Mutating a nanobody against a DUF2442 domain-containing protein

The target, a bacterial DUF2442 domain-containing protein: MVTGTKQRIEKMKVKRYKIQHSIDEYTFPKEAYIHDVTFDEKYMHVELTDERVISIPLMWIPTLYNAPGENRRKFEISQDRRMIIWDPEKSGINDEINVVDYLGPTRADAETGSVVYTPYAAGKQVAEAKTKKKKN

The starting nanobody: QVQLVESGGGLVQAGGSLRLSCGASGTTISDYAMGWYRQASGKQRELVASISHQGSPYYADSVKGRFTISRDNAKNTVYLQMNSLKPEDTAVYYCKASRWADGEFQRYWGQGTQVTVSS

In silico complex, binder last:
């Protein structure tokens, strides 16, 4: 029987690194505003005015995924630049997309200790998995 | 090789006007979103105006009603008409072109043109 579990922390050297930049030199995102929208075969690419780019899988958006590529391009950007809007009479697509909905966090289940990503349309998490405890 | 060259900057009195031009070479801008950004001394670069590849314009609140972005795809040029200029508009103005093509996001910047507005 191994007696005396050693604490390994005291054998490790702690390295200290100088802070290279103060927090006020960092840029953090604010409101998301659309600069432009383009498409390829698999993705909708949204460029934001703060230079971020989001590539959203078309298969996540069934109205776009099932539409011809030419019809996807028949969108308008809302005046507040938060939404991408399709007019069904012009495009055959009856949908609108709020860009913020695709900037959201992953869902985390803090009670089970697992991180679960679920499609928002599904609405449920798989939350019952227990966190395995590893005993030393 | 894609190049963007800004022109039209200079010194102007408050209340005056300037028209900035950004000429592109090495590509055609028709598929590009275009934008004007500015950076004042000691400040972060900020968006001034943008125009989508389909011609939808956007303006920062600080310039709405005074500045107008436009594109002329036939001349391969984007413009910024700046009216009612204020000393706080003093900055280096940069042109940007961007598009998603060939599986990557392509982004190009000009070298900038200085705008100085005296009181």
């Amino acid at each position: 029987m191994v007696t005396g579990t050693k604490q390994r922390i005291e054998k490790m050297k702690v390295k200290r690194y100088k802070i290279q930049h103060s927090i006020d030199e960092y840029t953090f995102p604010k409101e998301a505003y659309i600069h432009d929208v383009t498409f390829d075969e698999k993705y909708m690419h949204v460029e934001l005015t703060d230079e971020r780019v989001i590539s959203i899988p078309l298969m996540w958006i069934p109205t776009l995924y099932n539409a011809p590529g030419e019809n996807r391009r028949k969108f308008e950007i809302s005046q507040d630049r938060r939404m991408i809007i399709w007019d069904p009479e012009k495009s055959g697509i009856n949908d609108e997309i709020n860009v913020v909905d695709y900037l959201g966090p992953t869902r985390a289940d803090a009670e089970t200790g697992s991180v679960v990503y679920t499609p928002y349309a599904a609405g449920k998490q798989v939350a019952e998995a227990k966190t395995k405890k590893k005993k030393n | 090789q894609v190049q963007l060259v800004e022109s039209g900057g200079g010194l102007v009195q408050a209340g005056g006007s300037l028209r900035l031009s950004c000429g592109a070479s090495g590509t055609t801008i028709s598929d590009y979103a275009m934008g004007w950004y500015r950076q004042a001394s000691g400040k972060q670069r900020e968006l001034v105006a943008s125009i989508s590849h389909q011609g939808s314009p956007y303006y920062a609140d600080s310039v709405k009603g005074r500045f107008t972005i436009s594109r002329d795809n036939a001349k391969n040029t984007v413009y910024l008409q700046m009216n009612s200029l204020k000393p706080e508009d003093t900055a280096v103005y940069y042109c940007k072109a961007s598009r998603w093509a060939d599986g990557e996001f392509q982004r190009y910047w000009g070298q900038g043109t200085q705008v100085t507005v005296s009181s």

The site centres on target strands carrying His35, Asp36, His45, Glu47, Glu51 and Val53, bordered by loop residues Asp40, Thr49, Phe75 and Arg81 and helical Arg73. All structures and binding effects here are computed, and none is measured. Nanobody residues are numbered sequentially, and every mutation is made in the nanobody's parent sequence, meaning the best design so far.

1. Q: Gln54 in CDR2 hydrogen-bonds to the backbone of target Arg73 and rests against Phe75. Relative to the parent sequence, is the Q54V mutant predicted to bind more tightly or more loosely? A: Neither; predicted affinity is about the same, and the parent stays. Valine makes no lasting target contact, which suggests that the glutamine's contacts contribute little.

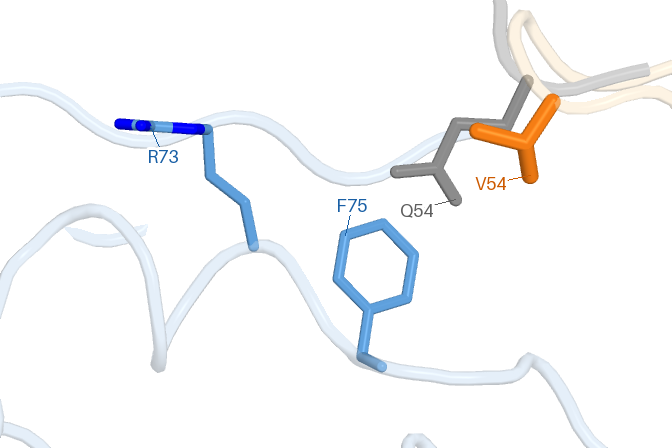
Q54V beside target Arg73 and Phe75, with the old side chain gray, the new one orange and target residues blue. Here and below, any dashes link polar atoms that lie close in one sampled model; some don't hold up in repeat predictions, and the text doesn't count them.

2. Q: Ala33 in CDR1 lies against target His35 and Asp36, while Trp100 in CDR3 hydrogen-bonds to target Asp40 and His45 and leans on the latter. Is predicted binding gained or reduced with A33L and W100F? A: Greatly reduced. The mutant has no reliable placement on the target. Leucine may crowd the strand, and phenylalanine lacks tryptophan's hydrogen-bond donor, but their effects cannot be separated.

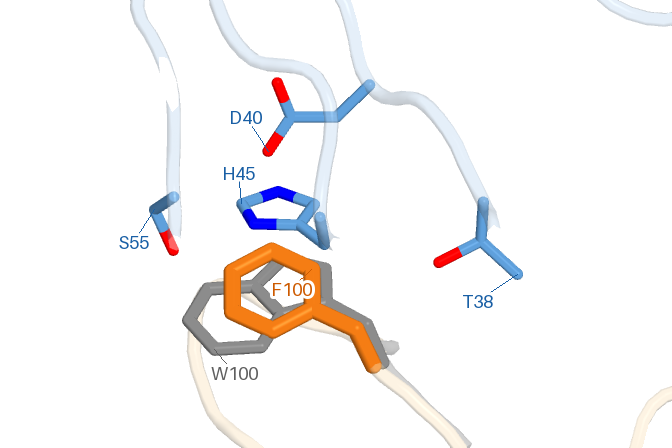
W100F, laid onto the parent's pose, near target Thr38, Asp40, His45 and Ser55.

3. Q: In CDR3, Lys96 forms a salt bridge with target Glu47, and Phe105 contacts Glu47 and Val53. Say whether K96R with F105Y raises predicted binding. A: It doesn't; it lowers it. The binding geometry becomes uncertain. Both mutations are conservative but add bulk, so space near Glu47 may be limited, though either could be responsible.

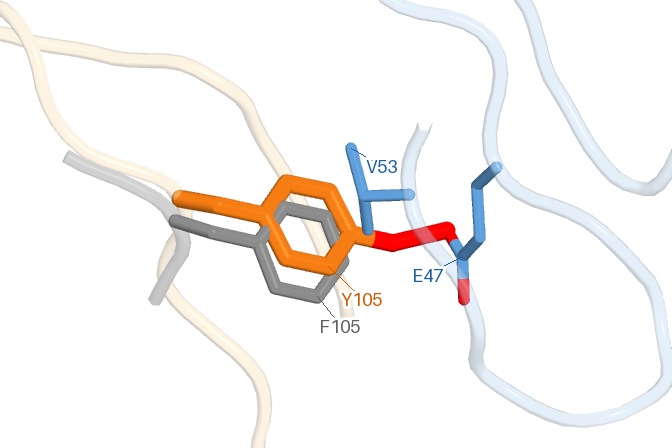
F105Y near target Glu47 and Val53.

4. Q: Ser52 in CDR2 sits against target Asp36. Is the S52Q mutant a tighter or a looser binder in the model? A: Looser. No dependable bound arrangement emerges. Glutamine remains polar, so its extra length is the likelier difficulty beside this strand.

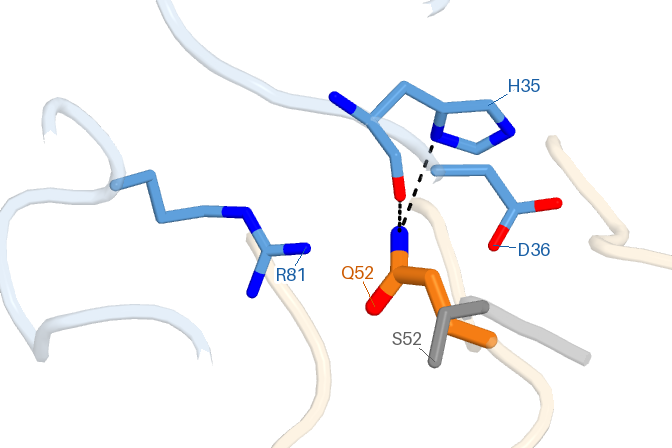
S52Q near target His35, Asp36 and Arg81.

5. Q: Is predicted binding gained or reduced when S52Y puts an aromatic ring in place of that same serine beside target Asp36? A: Reduced. Again the nanobody's position is unresolved. Two chemically different, larger side chains both fare worse, which points to a shortage of room.

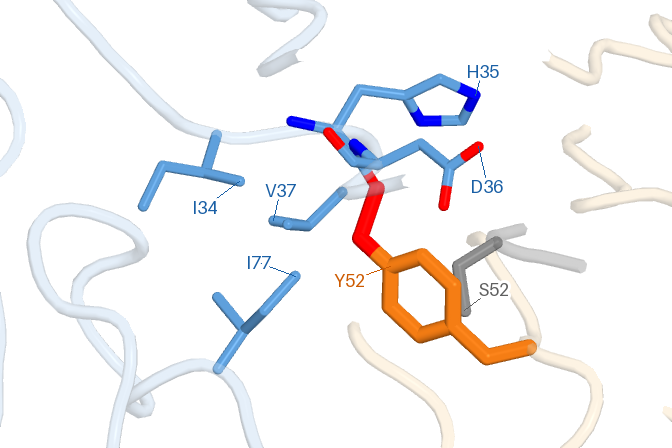
S52Y near target Ile34, His35, Asp36, Val37 and Ile77.

6. Q: Ser50 in CDR2 touches and hydrogen-bonds to target His35, and Trp100 bonds to target Asp40 and His45. Say whether S50G with W100N raises predicted binding. A: It does, and this mutant becomes the parent sequence. Gly50 only grazes His35, but nanobody Tyr58 now lies against that histidine and hydrogen-bonds to it. Asn100 contacts target Thr38 and His45 without the old hydrogen bonds. Removing the serine side chain may let Tyr58 reach His35, although this pair alone cannot assign the credit.

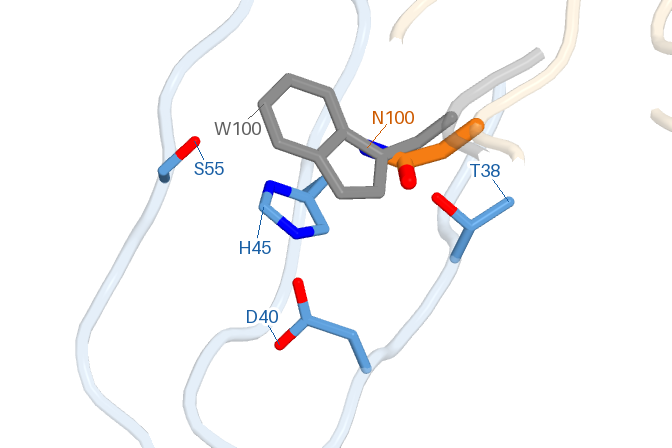
W100N near target Thr38, Asp40, His45 and Ser55.

7. Q: Gly50 has only a glancing contact with target His35. Is the G50S mutant, which keeps Asn100, expected to bind more tightly or more loosely than the parent sequence? A: Far more loosely. The complex cannot be modelled with confidence. This isolates position 50: alongside Asn100, glycine is strongly preferred, perhaps because even serine obstructs the meeting of Tyr58 and His35.

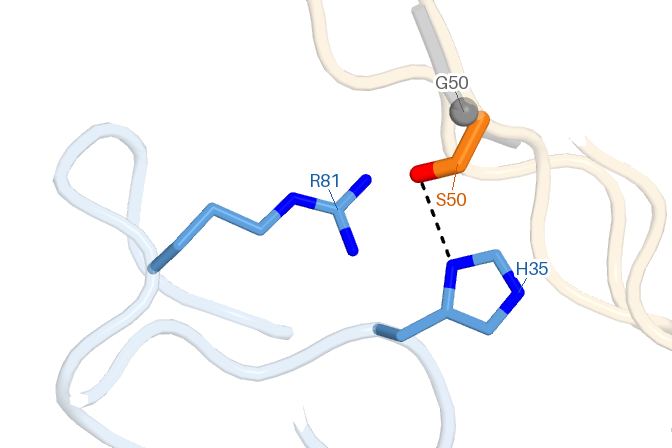
G50S near target His35 and Arg81.

8. Q: Gly50 skims target His35, while Tyr58 in CDR2 hydrogen-bonds to it and contacts His35, Thr49 and Arg81. Is predicted binding gained or reduced with G50F and Y58D? A: Sharply reduced. The model finds no convincing fit. Phenylalanine probably overfills the space at 50, and aspartate removes the ring that spans three target residues; either could account for the loss.

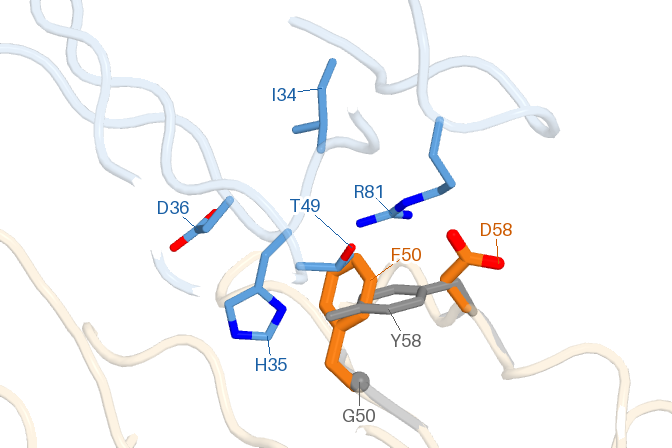
Y58D and G50F, laid onto the parent's pose, near target His35, Asp36, Thr49 and Arg81.

9. Q: In CDR1, Ala33 meets target His35 and Asp36, and Met34 just brushes His35. Say whether A33Q with M34Q raises predicted binding. A: It doesn't; it lowers it greatly. No trustworthy pose remains. As with leucine, a larger residue at 33 may collide with the strand. However, position 34 usually points into a nanobody's core, where glutamine could disturb the fold.

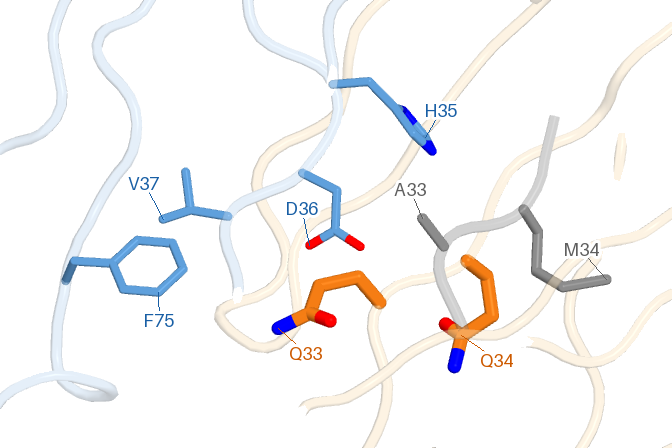
A33Q and M34Q near target His35, Asp36, Val37 and Phe75.

10. Q: Lys96 pairs with target Glu47, and Phe105 lies against Glu47 and Val53. Is the mutant with K96L and F105L predicted to be a tighter or a looser binder? A: Much looser. Its placement is uncertain. Losing a positive charge beside an acidic patch is a plausible cause, but the leucine at 105 is not tested separately.

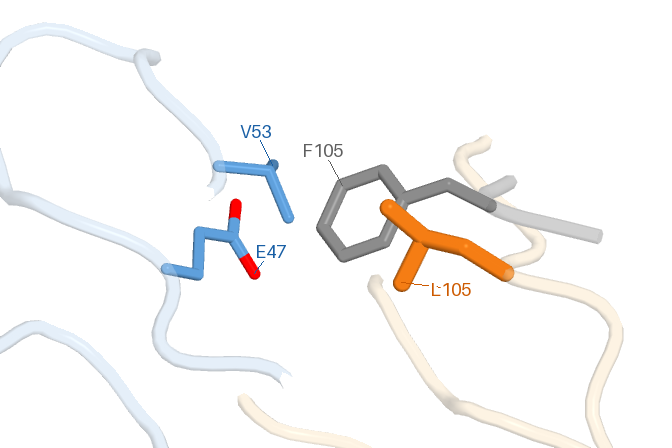
F105L near target Glu47 and Val53.

11. Q: Ser56 in CDR2 hydrogen-bonds to target Arg81, and Tyr58 engages target His35, Thr49 and Arg81. Is computed binding gained or reduced with S56Y and Y58L? A: Reduced. Tyr56 bonds to the backbone of target Phe75 and touches Glu76 and Ile77, while Leu58 keeps Thr49 and Arg81 but loses His35. Elsewhere, nanobody Ser52 gains contact with target Asp36, and nanobody Arg107 loses a salt bridge to target Glu47. The new contacts apparently fail to repay the lost ones.

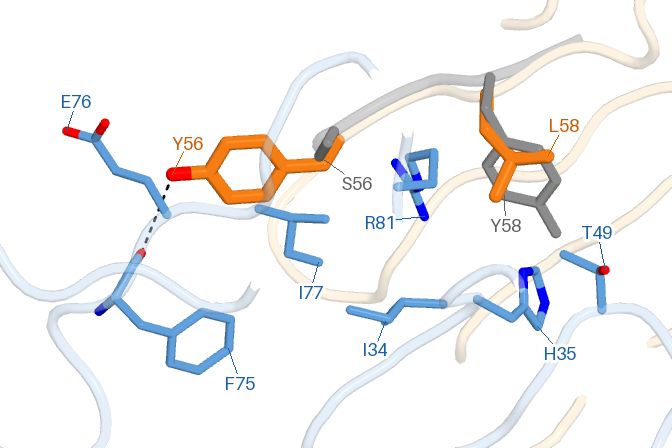
Y58L and S56Y near target His35, Thr49, Phe75, Glu76, Ile77 and Arg81.

12. Q: Ser56 hydrogen-bonds to target Arg81, and Ser98 in CDR3 does so to target Glu47. Say whether S56D with S98R raises predicted binding. A: It doesn't; it lowers it substantially. Although each new charge complements the serine's old partner, no credible complex results. Arginine may be too long for the space at 98, but the aspartate could also be responsible.

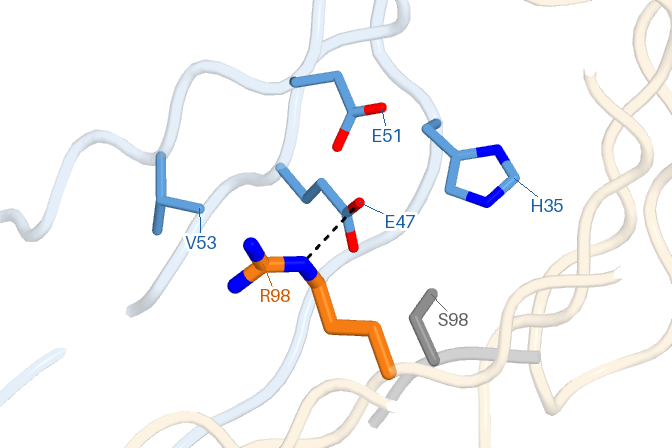
S98R near target His35, Glu47, Glu51 and Val53.

13. Q: Phe105 rests on target Glu47 and Val53. Is the F105I mutant modelled as a tighter or a looser binder than the parent sequence? A: Tighter, and it becomes the new parent. Ile105 keeps only the Val53 contact. Nanobody Ser52 gains contact with target Asp36, while nanobody Asp102 comes near the like charge of target Asp40. A compact hydrophobic side chain probably suits Val53 without crowding Glu47.

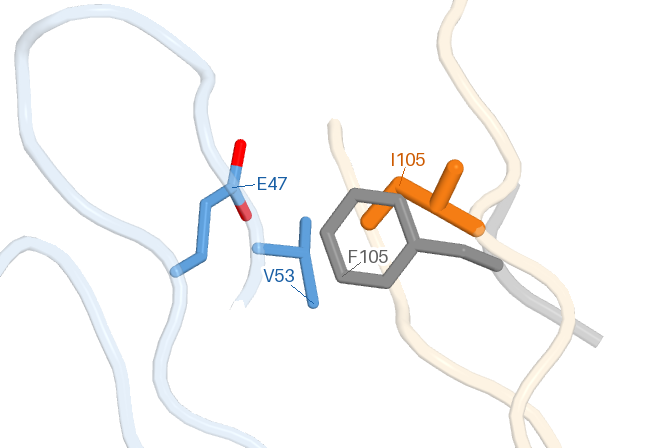
F105I near target Glu47 and Val53.

14. Q: With Ile105 in place, Gly50 still only grazes target His35. Is predicted binding gained or reduced with G50S in this background? A: Greatly reduced. The pose once more becomes unreliable. The preference for glycine survives the change in CDR3, consistent with a local need for space near His35.

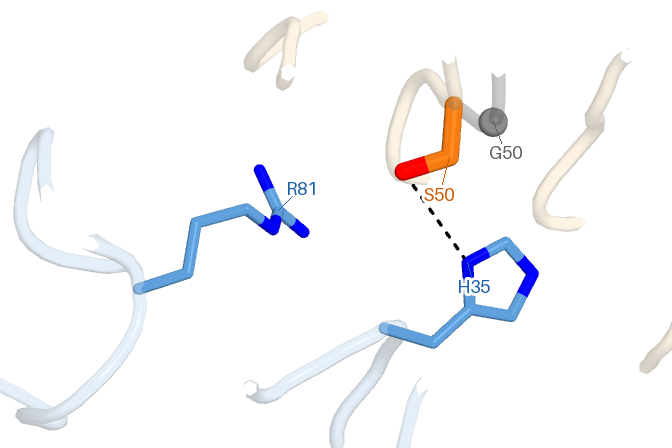
G50S beside target His35 and Arg81.

15. Q: Asn100 now contacts target His45. Say whether N100W raises predicted binding. A: It does, and the mutation is carried forward. Trp100 hydrogen-bonds to His45 and lies against both His45 and target Val53. Nanobody Asp102 is no longer close to target Asp40, though Lys96 loses its salt bridge to target Glu47. Broader packing and relief of repulsion probably explain the gain. It also suggests that the earlier benefit of S50G with W100N came from the glycine.

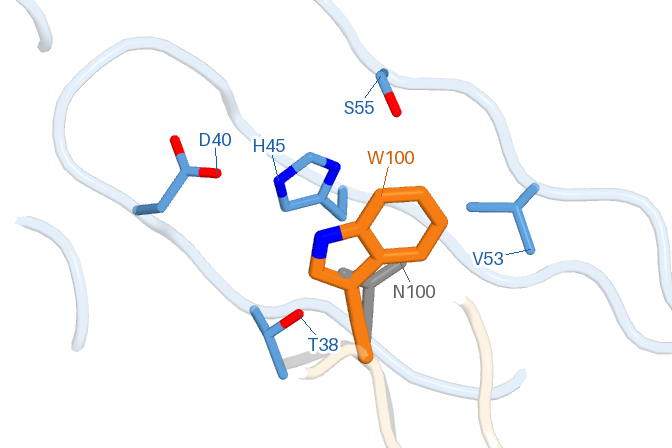
N100W near target Thr38, Asp40, His45, Val53 and Ser55.

16. Q: Ile105 sits against target Val53. Relative to the parent sequence, is the I105D mutant predicted to bind more tightly or more loosely? A: Far more loosely. Asp105 scarcely reaches Val53. The nanobody's salt bridges swap partners, Lys96 moving from target Glu51 to Glu47 and Arg107 doing the reverse, and its Tyr37 gains contact with Glu51. Aspartate likely sacrifices hydrophobic packing while bringing negative charge to an already acidic patch.

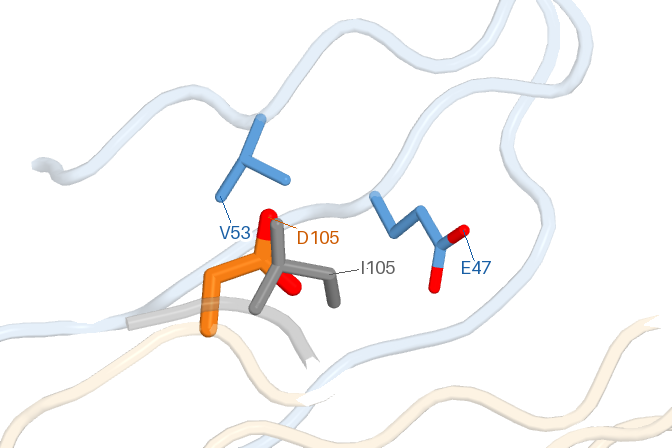
I105D near target Glu47 and Val53.

The best design is mutant 15, which differs from the start by S50G and F105I. It has a confidently modelled interface and is predicted to bind far better than the starting nanobody.

Its sequence: QVQLVESGGGLVQAGGSLRLSCGASGTTISDYAMGWYRQASGKQRELVAGISHQGSPYYADSVKGRFTISRDNAKNTVYLQMNSLKPEDTAVYYCKASRWADGEIQRYWGQGTQVTVSS

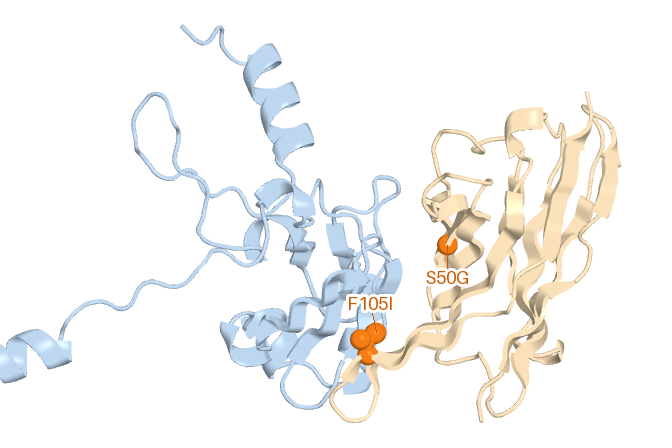
The final complex, with the target pale blue, the nanobody pale orange and side chains that differ from the start as orange spheres.

Around target His35 and Asp36, the predictions favor small nanobody residues: glycine at 50, serine at 52 and, less certainly, alanine at 33. These accompany Tyr58, which bonds to His35 and spans Thr49 and Arg81, and His53, which bonds to Asp36 but is never varied. Position 54 tolerates valine.

At target His45 and Val53, the predictions favor tryptophan at 100 and a compact hydrophobic isoleucine at 105. The acidic pair is met by nanobody Arg107 and Ser98 at Glu47, and by Lys96 and framework Arg45 at Glu51, although none of these is tested alone. The models argue against a side chain at 50, bulk at 52 and negative charge at 105, and, on the evidence of paired mutations only, against replacing Tyr58 or Lys96.